Q: The target is 2-amino-4-hydroxy-6-hydroxymethyldihydropteridine pyrophosphokinase, a folate biosynthesis enzyme, from a Paracoccaceae bacterium.

Target sequence: MSPKPLPKDVSCLCLIGSNQKWLGLPSKDVVIETLRRFQEKNLYVRSLSRFYKTPAFPAGSGPDFANVAIEILFKGESDSLLEIFHSIEKEMGRKREKRWGERTVDIDLISFGTMVFPDVAVQRSWVNLPLAEQMQKAPDRLIVPHPRMQDRAFVLGPLMDIAPDWCHPVTGQTVRQMFEALPEMDKATLEIL

Starting 63-residue minibinder: MIRDDVKILKVEVFDNEYEIELEFNGKKITLFPEKPKGVKDPETIDELLDIQIDVQLSGYEKQ

In silico complex, binder last:
Amino acid sequence: MSPKPLPKDVSCLCLIGSNQKWLGLPSKDVVIETLRRFQEKNLYVRSLSRFYKTPAFPAGSGPDFANVAIEILFKGESDSLLEIFHSIEKEMGRKREKRWGERTVDIDLISFGTMVFPDVAVQRSWVNLPLAEQMQKAPDRLIVPHPRMQDRAFVLGPLMDIAPDWCHPVTGQTVRQMFEALPEMDKATLEIL
Amino acid sequence: MIRDDVKILKVEVFDNEYEIELEFNGKKITLFPEKPKGVKDPETIDELLDIQIDVQLSGYEKQ
């Protein structure tokens, strides 16, 4: 076994979610299998959160999600990491009969070190986007840190388990601060699996 | 704990991580899973450790 990753590796926070069965496995086990693919692809899974059950949005649109947050250590550029994420998502989808719209697993990049991409002004505009517009608008390019994390219990809740003191490079708020600012109704949607 | 194909040889516990010696496929392997900083319940931490070991071992299953 090789020693711990070197300090030069980039710490990345990711969210993995599934609301689908895969090869007969429940969605929690689908997420665990996805994490195994991370290791097989040389993405070092340093830590993981508890697994959380959250409702699909909008209400009634599908089964509940099983979500986990992880910290990985990665040597390389963010584009390369996203290509690996997409490859894993395809592998998980390829082992199911391709029917209708539902994805087996979603892998979201939350942060890539202290990177702000494409720049502070663009990232901040997404952070400041009114909620009504968030439902109508999607980024046409990579935005890092994740453009909607500050408003999403299903992101912040699991992150409290592994990175409560992580500081958003644009807003200066920690995960704890962002989570505590969420409406109580949103926090109440989180159920530990 | 765990998978039938793993034998835990030694566990050391540090503030932020474990050092775990185990035998898998006839080889001694050492893993360094990190503790979730925001989780305090010991039974939960142990459950997550089991998952983390399983995940980290997936890179060694090619024999």

How does the binder sit?

A: Its helix lies across the target's helix around R36 and the strand from Y44 to L48. A binder loop, including F32, E34 and K37, runs along that strand to the target's D161. All structures here are modeled, so every effect on binding is a prediction, not a measurement.

Q: What does F32D do to the binder?

A: Predicted binding is far weaker. This loop phenylalanine rests against the target's K4 and hydrogen-bonds through its backbone to Y44. The mutant cannot be placed reliably, but aspartate probably offers too little surface to replace the ring.

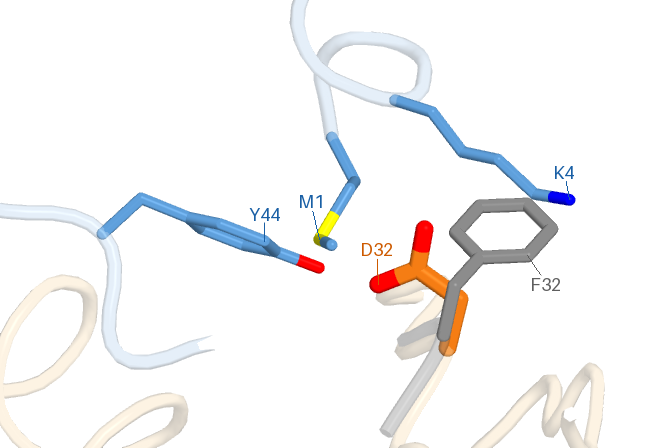
F32D near target M1, K4 and Y44, overlaid on the parent's pose, with the old side chain gray, the new one orange and target residues blue. These views use one predicted model apiece and draw its polar contacts as dashes; a bond that most other predictions lack is treated as absent in the text.

Q: And P36V?

A: The calculation strongly disfavors it, and no dependable pose emerges. The loop proline only grazes the target's L48, D161 and I162, so its value may lie in holding the backbone in shape.

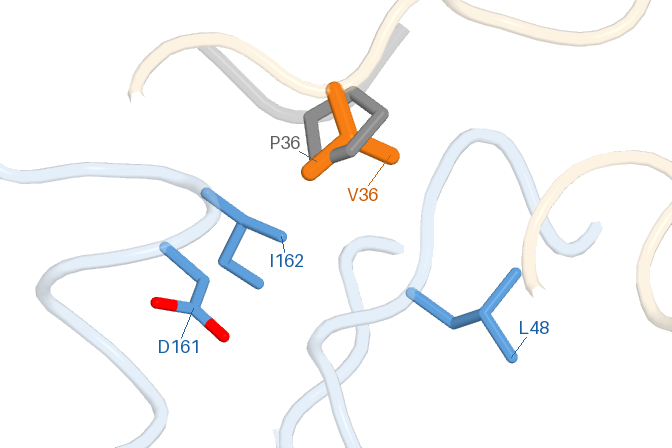
P36V on the parent's pose, with target L48, D161 and I162.

Q: What about Y60D?

A: This mutant is expected to be a much weaker binder. Y60, on the binder's helix, leans against the target's M1. The new arrangement is uncertain, though a small charged group would be a poor partner for methionine.

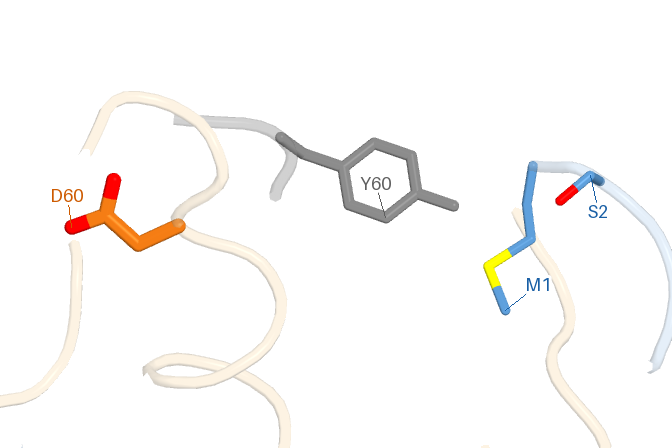
Y60D overlaid on the parent's pose, beside target M1 and S2.

Q: How does L48K fare?

A: It is predicted to destabilize the complex greatly. The binder's helical L48 nestles against the target's L48, S49 and R50. Lysine yields no trustworthy pose, plausibly because it brings positive charge to a greasy contact beside an arginine.

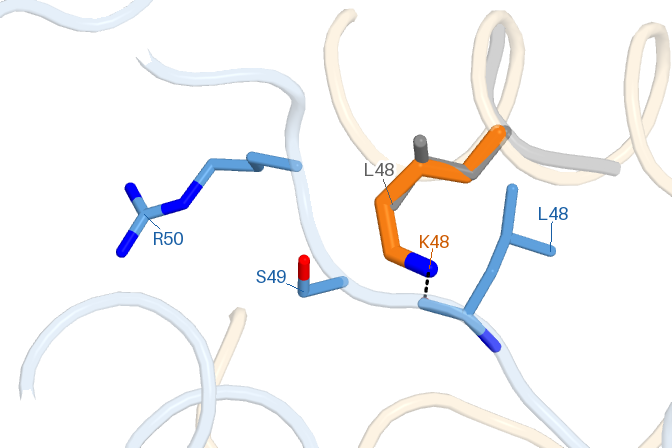
L48K with target L48, S49 and R50.

Q: What happens with L31N?

A: Predicted binding is much weaker, with no settled pose. L31 sits on a binder strand and has no lasting contact with the target, so contacts do not explain this. A polar residue may disturb the binder's own fold.

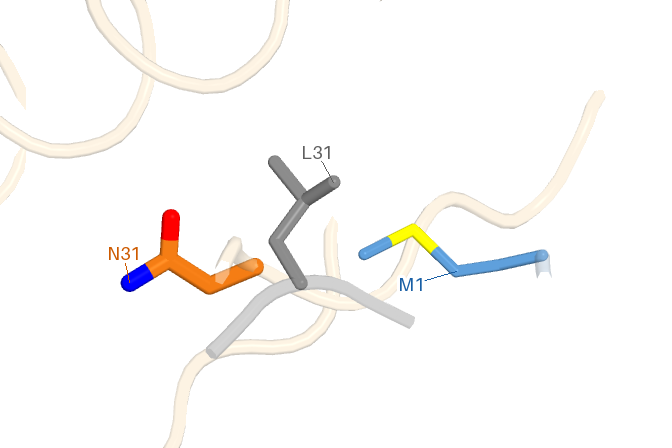
L31N placed on the parent's pose, with target M1.

Q: And E34D?

A: Predicted binding is essentially unchanged, so the parent stays. Either acid in this loop lies against the target's R46, pairs with its backbone and forms a salt bridge, while sitting near the like-charged E71. Elsewhere, binder K37 gains contact with target I162, and binder I51 loses target I32.

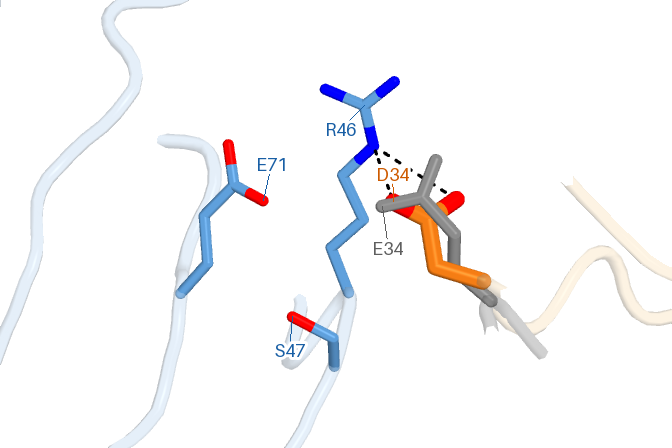
E34D with target R46, S47 and E71.

Q: What comes of L31Y+K37A?

A: The pair is heavily disfavored by the calculation and has no reliable placement. L31 makes no steady target contact, and the loop residue K37 bonds backbone to backbone with the target's D161. Alanine could in principle keep that bond, but neither substitution can be blamed alone.

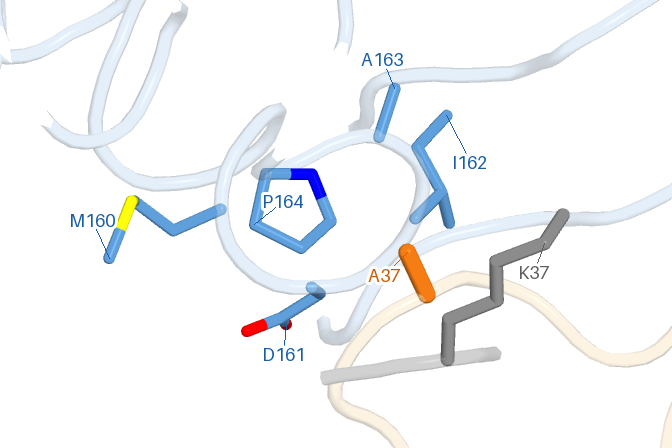
K37A on the parent's pose, with target M160 through P164.

Q: What does S58A do?

A: Predicted binding is stronger, and this mutant becomes the parent. Serine on the binder's helix touches the target's R36 and hydrogen-bonds to its backbone. Alanine keeps only the contact. Its greater preference for helices, and having no hydroxyl to strip of water, may outweigh the lost bond.

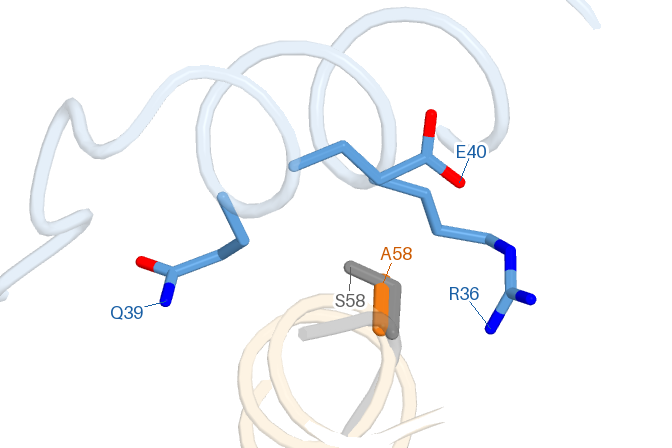
S58A with target R36, Q39 and E40.

Q: How about Q52M?

A: It is predicted to stabilize the complex and is carried forward alongside S58A. The helical glutamine touches the target's L48 and hydrogen-bonds to the backbone of R46. Methionine gives up that bond but lies along V45, R46, S47 and L48. A flexible nonpolar chain seems to cover this strand better.

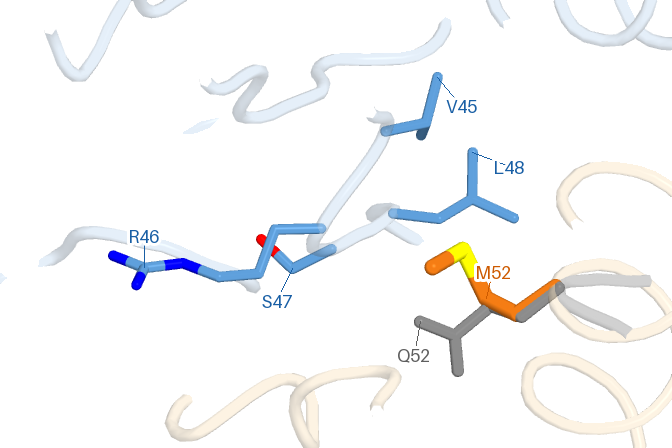
Q52M with target V45, R46, S47 and L48.

Q: And G38N?

A: The calculation finds no real difference, and the parent is retained. Asparagine preserves this loop glycine's backbone bond to the target's D161, adds a hydrogen bond to the M160 backbone, and touches D161 and P164. Extra contacts need not mean tighter predicted binding.

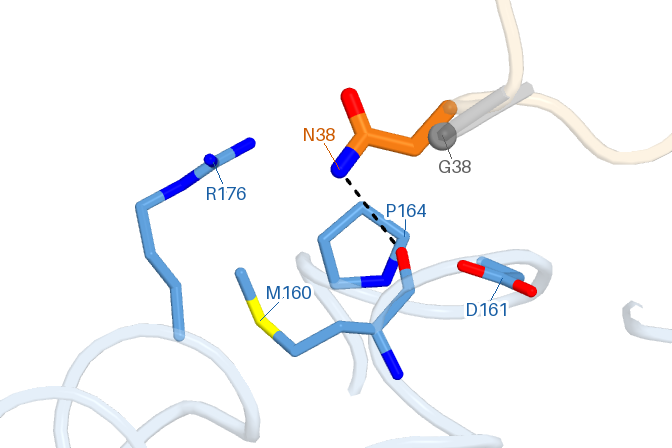
G38N with target M160, D161, P164 and R176.

Q: What about F32Y?

A: It is expected to bind about as well as the parent, which stands. Tyrosine keeps the contact with the target's K4 and the backbone bond to Y44, while binder K62 loses touch with target E40. Taken with F32D, this suggests the ring matters and the hydroxyl adds little.

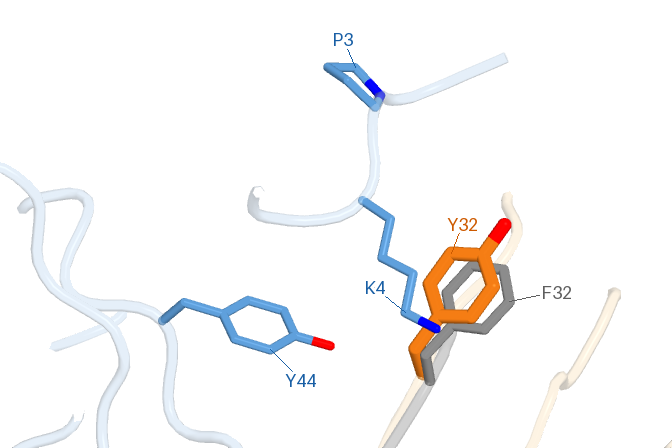
F32Y with target P3, K4 and Y44.

Q: What does A58S do in this parent?

A: The mutant is predicted to bind far more weakly. Alanine rests against the target's R36, and restoring serine leaves the pose unresolved. The direction agrees with S58A, but contacts do not explain the size of the drop, since the starting design accommodates serine.

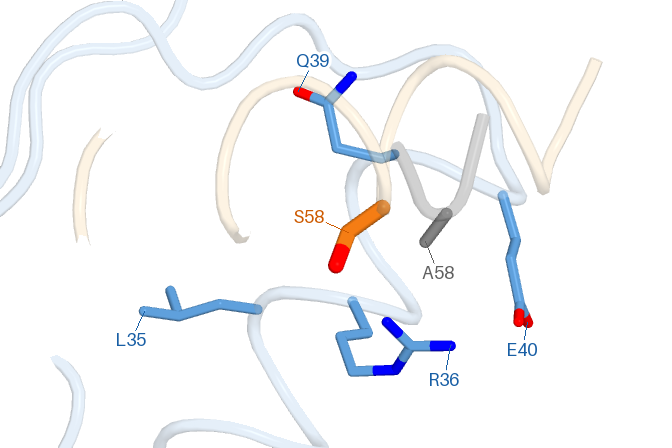
A58S overlaid on the parent's pose, with target L35, R36, Q39 and E40.

Q: And D54S+E61K?

A: Together they are predicted to destabilize the complex severely. Both helical acids form salt bridges with the target's R36, and D54 also hydrogen-bonds to it, while E61 sits near the like-charged E40. No convincing pose remains. Losing both partners of R36 is a likely cause, though the individual effects are unknown.

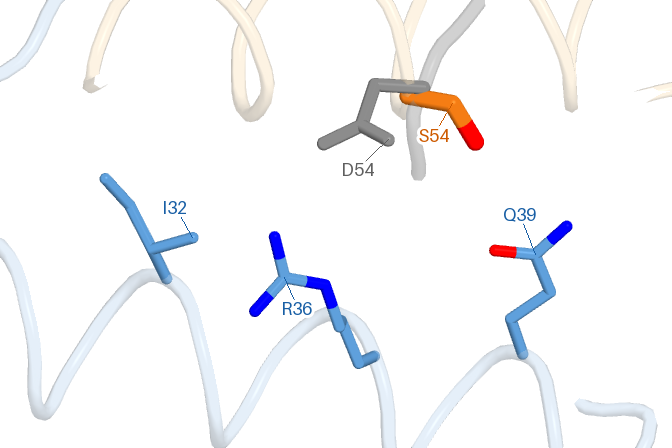
D54S with target I32, R36 and Q39.

Q: How does I2K+K35L fare?

A: This mutant is expected to be a stronger binder and becomes the parent. Both positions are in loops. Neither residue at position 2 contacts the target steadily, and L35 only brushes the target's L48, where K35 has no lasting contact. Nearby, binder E34 gains target S47, and binder P36 gains S49 and D161. Binder G38 and V39 lose D161, and binder L48 loses S49. The loop may settle differently, but neither substitution can take sole credit.

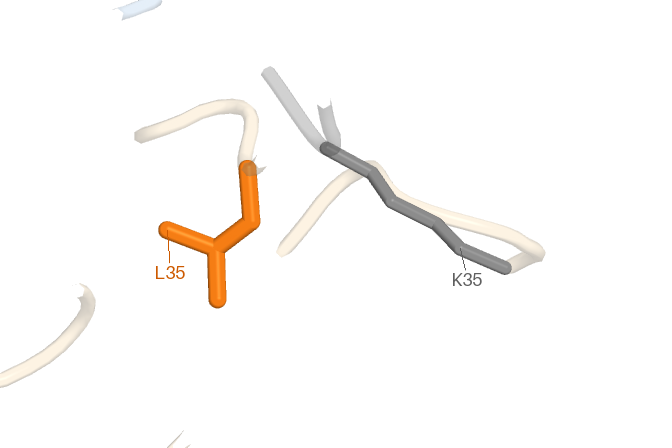
K35L, with no target residue close enough to be drawn.

Q: What happens with Q56E?

A: Predicted binding is far weaker. The helical glutamine lies against the target's Y44 and hydrogen-bonds to both Y44 and the V45 backbone. Glutamate merely skims Q39, Y44 and V45, probably because it cannot donate a hydrogen bond as the amide does. Binder K37 also loses target I162 and P164, and target L48 trades contact with binder L48 for I51.

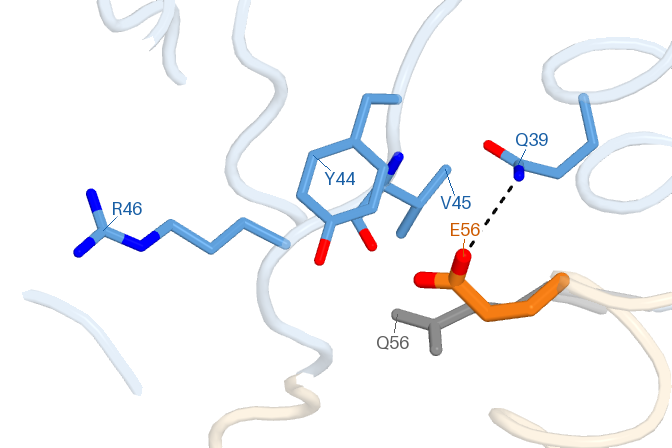
Q56E with target Q39, Y44, V45 and R46.

Q: And E34L+A58S?

A: The combination is disfavored by the calculation. L34 keeps the backbone bond to the target's R46 and the contacts with R46 and S47, but loses the salt bridge along with the repulsion from E71. S58 regains its bond to the R36 backbone. Binder K37 loses target D161, I162 and P164, while binder M1 gains target I32. Serine is already disfavored at 58, so the leucine's own effect is unclear.

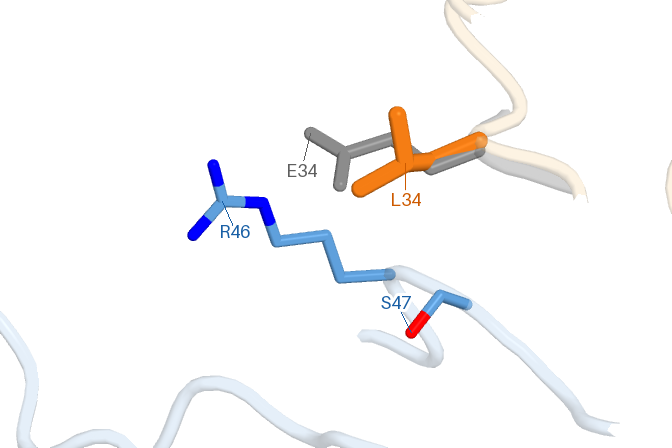
E34L with target R46 and S47.

Q: Which design is best overall?

A: The one carrying I2K+K35L+Q52M+S58A. It is predicted to bind much more tightly than the starting design, with a confidently modeled interface.

Its sequence: MKRDDVKILKVEVFDNEYEIELEFNGKKITLFPELPKGVKDPETIDELLDIMIDVQLAGYEKQ

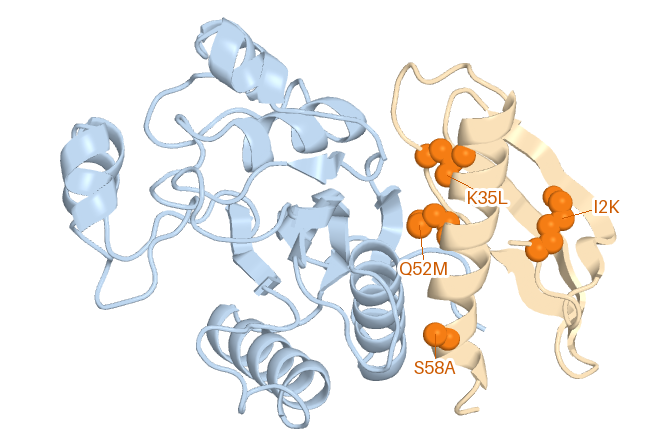
The final complex, with the target pale blue, the binder pale orange and side chains that differ from the start as orange spheres.

Q: What does this target want from a binder?

A: The predictions favor nonpolar coverage of its V45 to R50 stretch, by leucine at binder position 48 and methionine at 52, with binder I51 and V55 meeting the neighboring helix. Glutamine at binder position 56 supplies hydrogen bonds to target Y44 and V45. Around target R36, they favor alanine at 58 and keeping the acids at 54 and 61, which are tested only together.

In the binder's loop, they favor an aromatic ring at 32 and proline at 36, and accept either acid at 34 opposite target R46. Tyrosine at 60 and leucine at 31 are worth keeping, while K2 and L35 are supported only as a pair.

The predictions argue against lysine at 48, aspartate at 32 or 60, glutamate at 56 and serine at 58. They also warn against assuming that a residue with few target contacts is free to change, or that another hydrogen bond always helps.